Nanobody design against a peptide deformylase-like protein

The starting design was a 118-residue nanobody (VHH) that could not be placed reliably on its target, a peptide deformylase-like protein from Bradyrhizobium diazoefficiens. All structures here, and every gain, loss or tie, were computed rather than measured.

Target sequence: MVGACMTIRPLVRYPDRRLAIPARPVTAFDDELRELAADLLDTMRAAPGIGITAPHIGVPLRVVVLELDAKDGARTYVNPEITWASPEMIMHREGSVSMPGVNDEVQRHARVRISYWDLDGTMQTEDSEALRAVCHQHEIDQLDGMFWIQRLSRLKRERLVKKFEKMSRG

Starting binder sequence: EVQLVESGGGVVQPGGSLRLSCAASGFTFSLSIMAWYRQAAGIERELIASITFGGRIYYVDSVKGRFTISRDNSENTMYLQMNSLRAEDTGLYYCARFEGLWRGEVYWGQGTLVTVSS

Structure prediction before any mutation:
């Protein structure tokens, strides 16, 4: 199934400017896309994490991999888009593979509907709630060049950045 | 206060087995990503196995098929069953807890020493 070896790609680290650049849509559903998705999965698992985007490994394409539950396995979302979001909001503790060692609570819509393309180029929709809804919003923000700390209040963001910088000097 | 206490380390011959335990307190264990790291002399800690709160398990290639990570949420304990031990498995084994969804803050135990020697 998977090729002979696992490929762990270098993670982009905050404050790398690439985290602020909107990713481009995928236009070709080919072997390179499948290899990218496999690399993302391998990299996410090794971090470890439950979600990753191509920009997190420095590839400016709109590809997301999520793996929230072992029973459901990993899923790849190509060119995902939120097509509906609930008026109800929830708070959830978030972080990023690109900013290890820190986290804070972020406000998100409680439920979302996602449209996306699978690796075969077939359009799909998904209704999500709770953790999965949070993950979709988090990762789609990243595809749009919005790093998760930008959703924090200015005071919280400043404190969190100082904490991260202190940890990085050690 | 987060506390992680490893146990089960010891001296074993090549080909032998050990079972490590990590007793956890001070956080909601069932909602955490838990991991085992290993540190050989002169080398940085390396991830060897992890288990998410959704049951997703990861192993590095060097331990696949020989090591089994598991968790018991009722006892707030993570385990590492290590079989077919080799000299290169020698090291200090750390329990790690990740706060947050995407590898947030990492909390470490004190480590338990595993020595594989003839």
């Amino acid at each position: 199934m998977v090729g002979a070896c696992m490929t762990i790609r270098p993670l982009v680290r905050y404050p790398d400017r690439r985290l602020a650049i909107p990713a481009r849509p995928v236009t070709a559903f080919d072997d390179e896309l499948r290899e990218l998705a496999a690399d993302l999965l391998d990299t996410m698992r090794a971090a470890p994490g439950i979600g990753i985007t191509a920009p997190h490994i420095g590839v400016p394409l709109r590809v997301v991999v999520l793996e929230l539950d072992a029973k459901d396995g990993a899923r790849t979302y190509v060119n995902p888009e939120i097509t509906w979001a609930s008026p109800e909001m929830i708070m959830h503790r978030e972080g990023s593979v690109s900013m290890p060692g820190v986290n804070d609570e972020v406000q998100r819509h409680a439920r979302v509907r996602i449209s996306y393309w699978d690796l075969d180029g077939t359009m799909q929709t998904e209704d999500s709630e709770a953790l999965r809804a949070v993950c979709h919003q988090h990762e789609i923000d990243q595809l749009d060049g919005m790093f998760w700390i930008q959703r924090l209040s200015r005071l919280k963001r400043e404190r969190l950045v100082k904490k991260f910088e202190k940890m990085s000097r050690g | 206060e987060v506390q992680l206490v490893e146990s089960g380390g010891g001296v074993v011959q090549p080909g032998g087995s050990l079972r490590l335990s990590c007793a956890a307190s001070g956080f909601t264990f069932s909602l955490s990503i838990m991991a085992w790291y290993r540190q050989a002399a002169g080398i940085e800690r390396e991830l060897i196995a992890s288990i998410t709160f959704g049951g997703r398990i990861y192993y590095v290639d060097s331990v696949k098929g020989r090591f089994t990570i598991s968790r018991d949420n009722s006892e707030n304990t993570m385990y590492l069953q290590m079989n077919s031990l080799r000299a290169e498995d020698t090291g200090l084994y750390y329990c790690a807890r990740f706060e947050g969804l995407w590898r947030g803050e990492v909390y470490w135990g004190q480590g338990t020493l595993v020595t594989v020697s003839s």

Residues were numbered sequentially along each chain, not by an antibody scheme. Every substitution was made in the binder, and each mutant was compared with the reference, the best design up to that point.

1. Predicted binding by the E99Y/E105A mutant trailed that of the reference. Both substitutions removed negative charge from CDR3, the third antigen-binding loop. Neither design had a dependable pose, and the loss could not be assigned to either position.

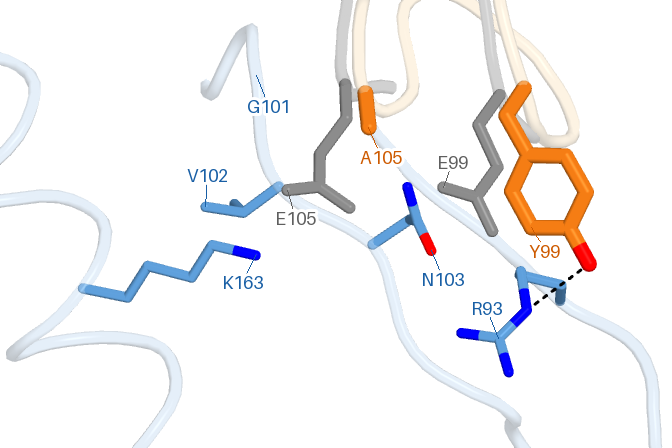
E99Y/E105A is shown with old side chains in gray, new ones in orange, and target R93, G101, V102, N103 and K163 in blue. In every panel, a dashed line is a polar contact in that particular model; only those that persist from model to model count as bonds in the text.

2. The G104A mutant was compared with the reference, and its modelled binding was judged worse. A methyl group may have restricted this flexible point in CDR3, but the binder's placement was too uncertain to tell.

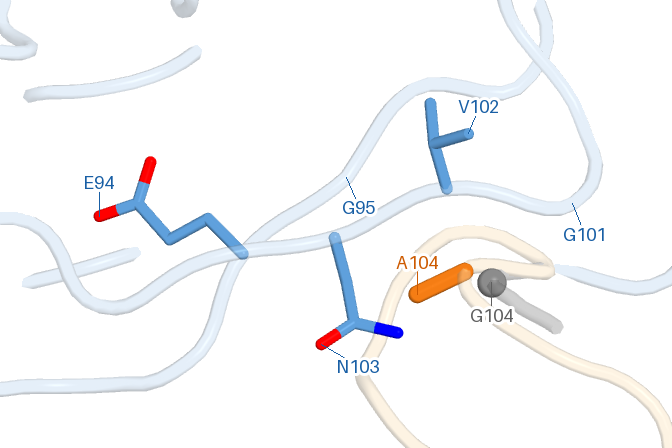
G104A is shown with target E94, G95, G101, V102 and N103.

3. The R56K substitution in CDR2 was predicted to hurt binding. Lysine kept the positive charge while replacing the flat guanidinium group with an amine. No trustworthy contacts were available to explain the loss.

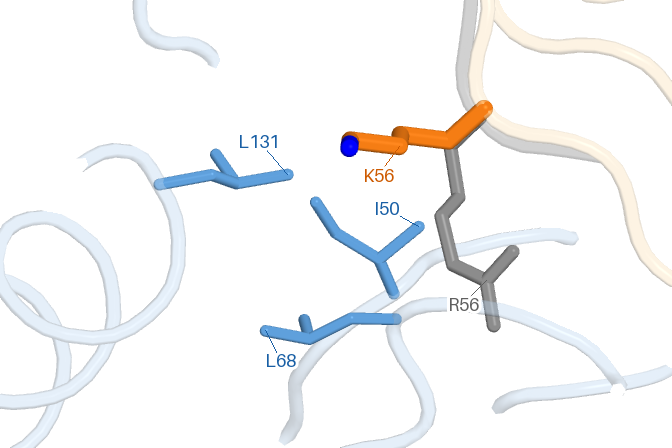
R56K is shown near target I50, L68 and L131, with the old binder overlaid on the new pose.

4. With G54L in CDR2, affinity for the target was expected to fall. Leucine added bulk and reduced backbone freedom, though without a settled pose neither could be identified as the cause.

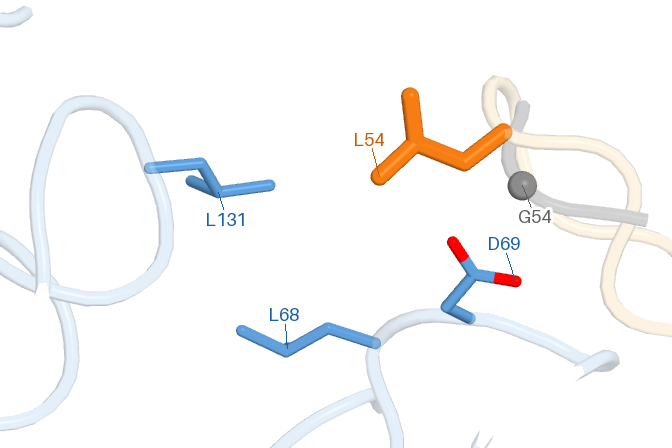
G54L is shown with target L68, D69 and L131.

5. Computed binding by the S50I/E99H mutant fell short of the reference. A small hydroxyl side chain in CDR2 became branched and hydrophobic, while CDR3 lost an acid. The pose stayed unresolved, and the two effects could not be separated.

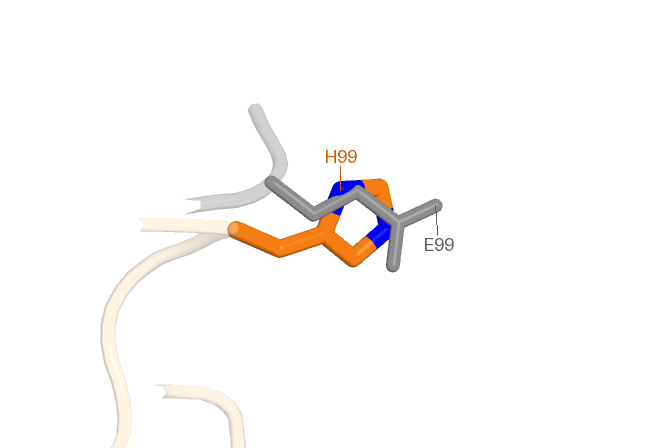
E99H is shown with the old binder overlaid on the new pose and no target residue near enough to draw.

6. Set against the reference, the G104T mutant was predicted to bind less well. Its placement was again uncertain. Since alanine had also lost ground here, this CDR3 position probably favored the smallness or flexibility of glycine.

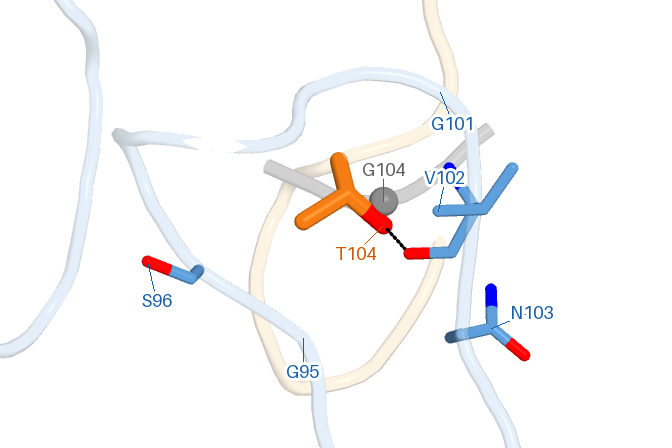
G104T is shown with target G95, S96, G101, V102 and N103.

7. The E105S substitution was about neutral for predicted binding and was not kept. This suggested that the starting design depended little on this CDR3 charge, although there was no reliable interface to inspect.

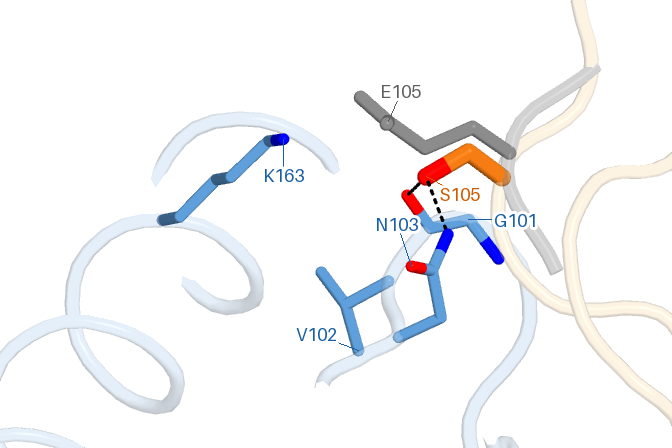
E105S is shown with target G101, V102, N103 and K163.

8. When the binder carried S50Y/Y58A, its computed affinity fell. CDR2 gained an aromatic ring at one position and lost one at another. The binding mode remained undefined, and either change could have been responsible.

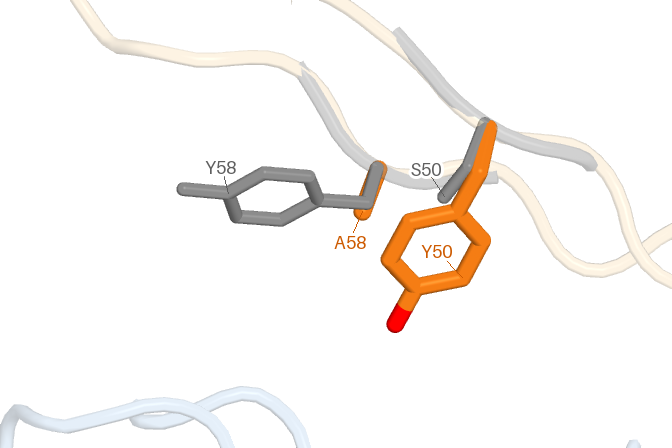
S50Y/Y58A is shown with the old binder overlaid on the new pose and no target residue within drawing range.

9. Modelled binding by the L101I mutant resembled that of the reference. Isoleucine preserved size and hydrophobicity at this CDR3 position, which plausibly explained the tie. The pose was still unsettled, and the starting design remained the reference.

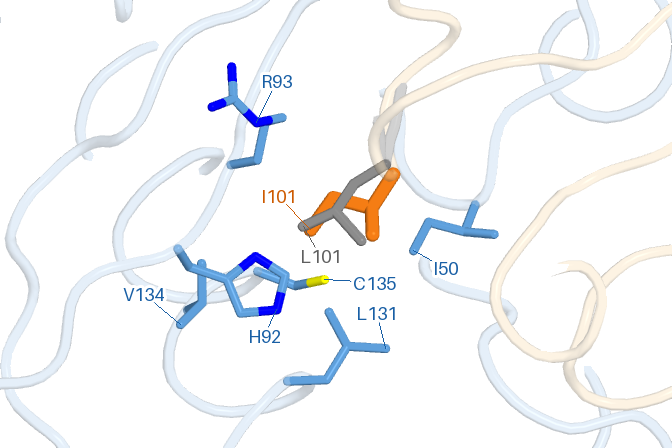
L101I is shown with target I50, H92, R93, L131, V134 and C135.

10. The F29Y mutant was assessed against the reference, and its predicted binding was judged better. The binder now took a well-defined position, with Y29 of CDR1 resting against target R93. Aromatic rings pair well with arginine, but phenylalanine already had a ring, so this contact did not reveal why the added hydroxyl helped. F29Y was carried forward.

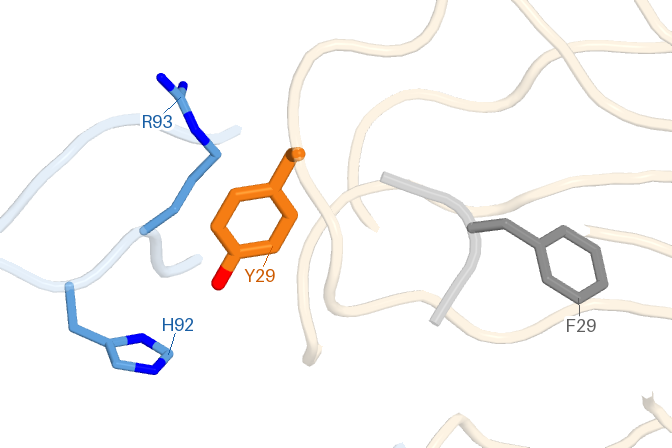
F29Y is shown near target H92 and R93, with the old binder overlaid on the new pose.

11. The R56N substitution was predicted to help binding greatly. In CDR2, R56 had lain against target E67, formed a salt bridge with it, and hydrogen-bonded to the backbone of target G49 and E67. The shorter, neutral N56 simply packed against target E67 and A70. Elsewhere, binder Y29 and the backbone of binder L101 gained hydrogen bonds to the backbone of target R93, and binder W102 reached target G51, while binder R103 lost its backbone bond to target G101. Giving up the salt bridge apparently let the other loops seat better. F29Y/R56N became the reference.

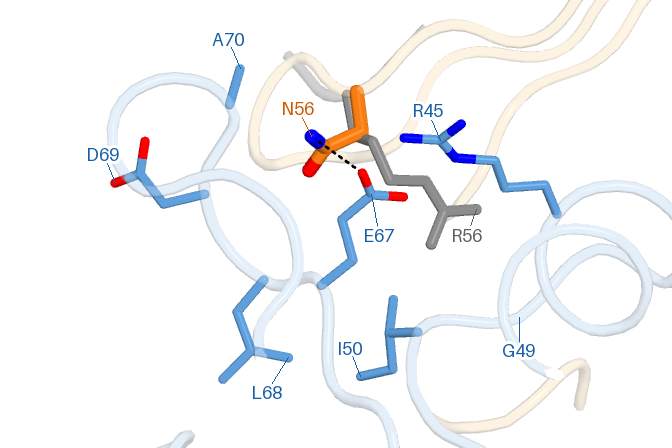
R56N is shown with target R45, G49, I50, E67, L68, D69 and A70.

12. With W102L in CDR3, affinity was expected to hold roughly steady. The tryptophan had filled a site lined by target G51, E94, G95, S96, C135, H138 and E139, hydrogen-bonding to E139 and the G51 backbone. Leucine gave up those bonds but kept a backbone bond to target S96 and touched target I50, G51, C135 and H138. Binder T52 and L101 gained packing on target I50 and V134, respectively, whereas binder Y29 lost its hydrogen bond and binder R103 left target P48 and P100. Gains and losses seemed to cancel, and the reference stood.

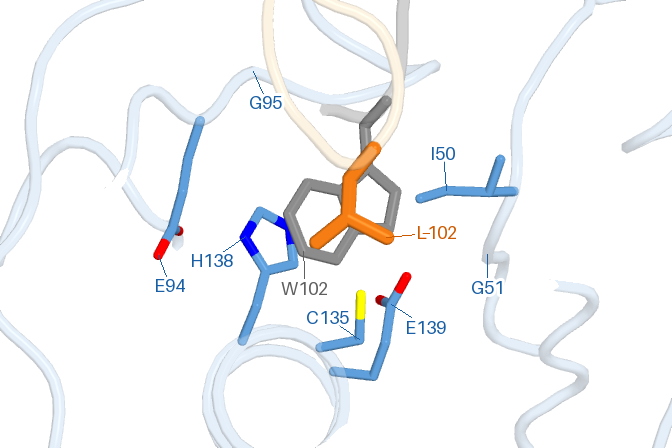
W102L is shown with target I50, G51, E94, G95, C135, H138 and E139.

13. Predicted binding by the F98Y mutant lagged behind that of the reference. Either ring at this CDR3 position lay against target P48. However, binder L101 lost its backbone bond to target R93, and binder W102 lost packing on target G51 and E139. The extra hydroxyl may have nudged the loop out of place, a cost that new hydrogen bonds from binder N56 and R103 apparently did not repay.

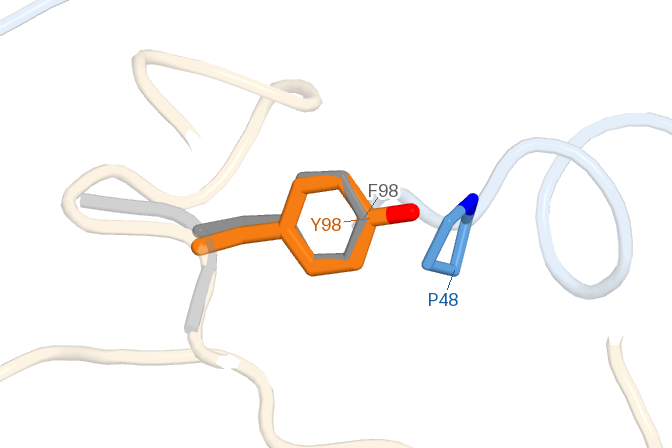
F98Y is shown with target P48.

14. The W102H mutant was weighed against the reference, and its modelled binding was judged far worse. The extensive contacts of tryptophan gave way to a complex with no reliable pose. Because leucine had been tolerated, the site probably needed hydrophobic bulk more than an aromatic ring, and histidine was likely too polar.

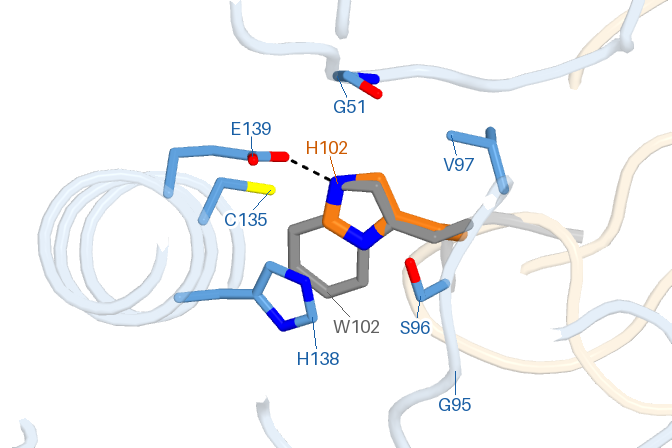
W102H is shown with target G51, G95, S96, V97, C135, H138 and E139.

15. The G54R substitution severely hurt predicted binding. Glycine had joined the CDR2 backbone to that of target A70 through a hydrogen bond. Arginine instead contacted target D69 and L131 and formed a salt bridge with D69. Binder N56 shifted from target E67 to D69, and binder Y29 and L101 lost their bonds to the target R93 backbone. Together with G54L, this suggested that a large side chain here disturbed the fit, even when it found a complementary charge.

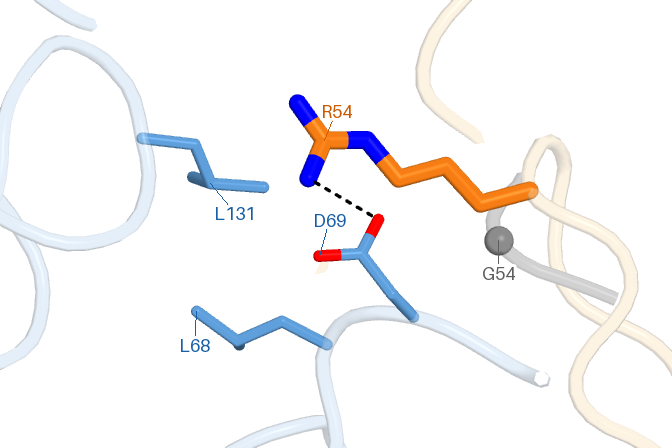
G54R is shown with target L68, D69 and L131.

16. When the binder carried L101Q, its computed affinity fell steeply. This CDR3 leucine had nestled among target I50, H92 and L131, with its backbone bonded to target R93. Glutamine still touched target I50 and L131, but it lost H92 and its backbone bond moved to I50. Binder Y29 also lost its hydrogen bond. Given the earlier tie with isoleucine, a polar amide seemed poorly suited to this largely hydrophobic patch.

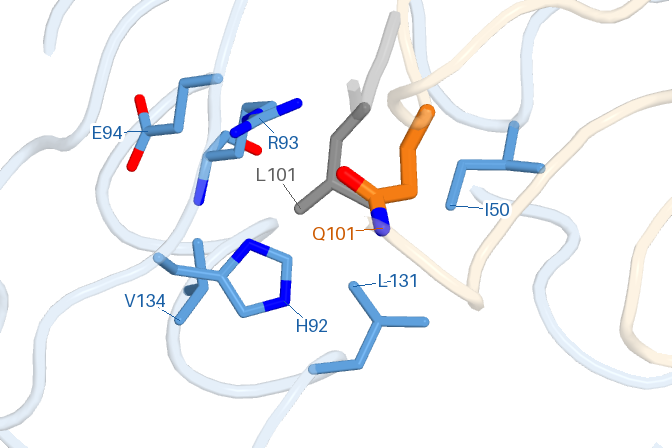
L101Q is shown with target I50, H92, R93, E94, L131 and V134.

17. Predicted binding by the W102L/R103Q mutant surpassed that of the reference. In CDR3, L102 gave up the hydrogen bonds of tryptophan and packed against target I50, C135, H138 and E139. Binder R103 had touched target A47, P48 and P100 and bonded to the A47 backbone. Q103 kept that bond, added one to the target P48 backbone, paired its own backbone with target G95, and rested on target V97 and P100. As with W102L alone, binder T52 and L101 gained packing and Y29 lost its hydrogen bond. Since W102L alone had tied, R103Q probably supplied the gain, perhaps because its shorter amide fitted the nearby target backbone better, although it was never tried without L102. Both substitutions were kept.

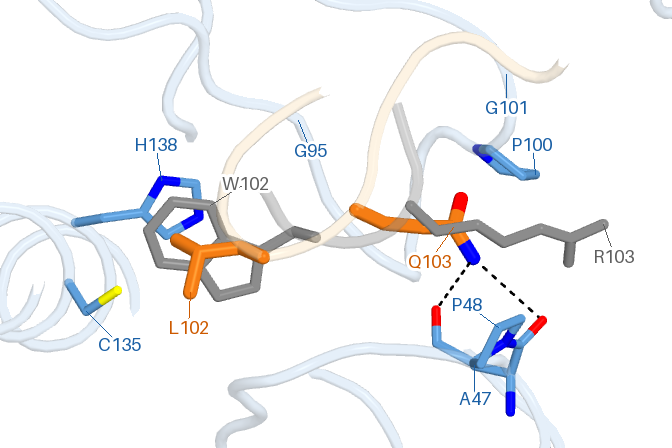
W102L/R103Q is shown with target A47, P48, G95, P100, G101, C135 and H138.

The best design overall was F29Y/R56N/W102L/R103Q. It had a confidently modelled interface and was predicted to bind far better than the starting design.

Final binder sequence: EVQLVESGGGVVQPGGSLRLSCAASGFTYSLSIMAWYRQAAGIERELIASITFGGNIYYVDSVKGRFTISRDNSENTMYLQMNSLRAEDTGLYYCARFEGLLQGEVYWGQGTLVTVSS

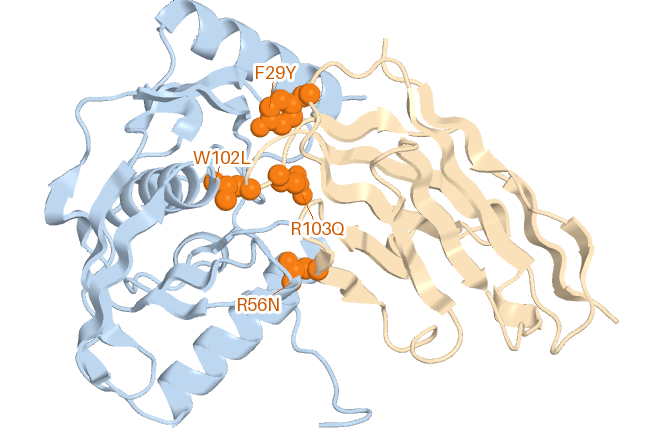
The whole final complex is shown with the target in pale blue, the binder in pale orange, and side chains that differ from the start as orange spheres.

The predictions favored an interface centered on CDR3, with hydrophobic side chains at binder positions 101 and 102. L101 lay against target H92, L131 and V134, and position 102 accepted leucine or tryptophan beside target C135 and H138. Next to L102, a neutral amide was preferred at binder position 103. The backbone bond from binder L101 to target R93 appeared worth protecting, since it arrived with a large predicted gain and vanished in several mutants modelled as weaker.

Around that core, the predictions favored a binder with tyrosine at 29 against target R93, asparagine at 56 beside target E67 and A70, phenylalanine at 98 on target P48, and glycine at 54 and 104, where the backbones of the two proteins met. In the final model, binder Y58 also covered target M6, R45 and A46, while binder E99 and E105 formed salt bridges with target R93 and K163, respectively, though no single substitution showed these to be necessary. The predictions argued against long basic side chains at binder position 56, a hydroxyl on the ring at 98, polar replacements at 101 or 102, and added bulk at either glycine.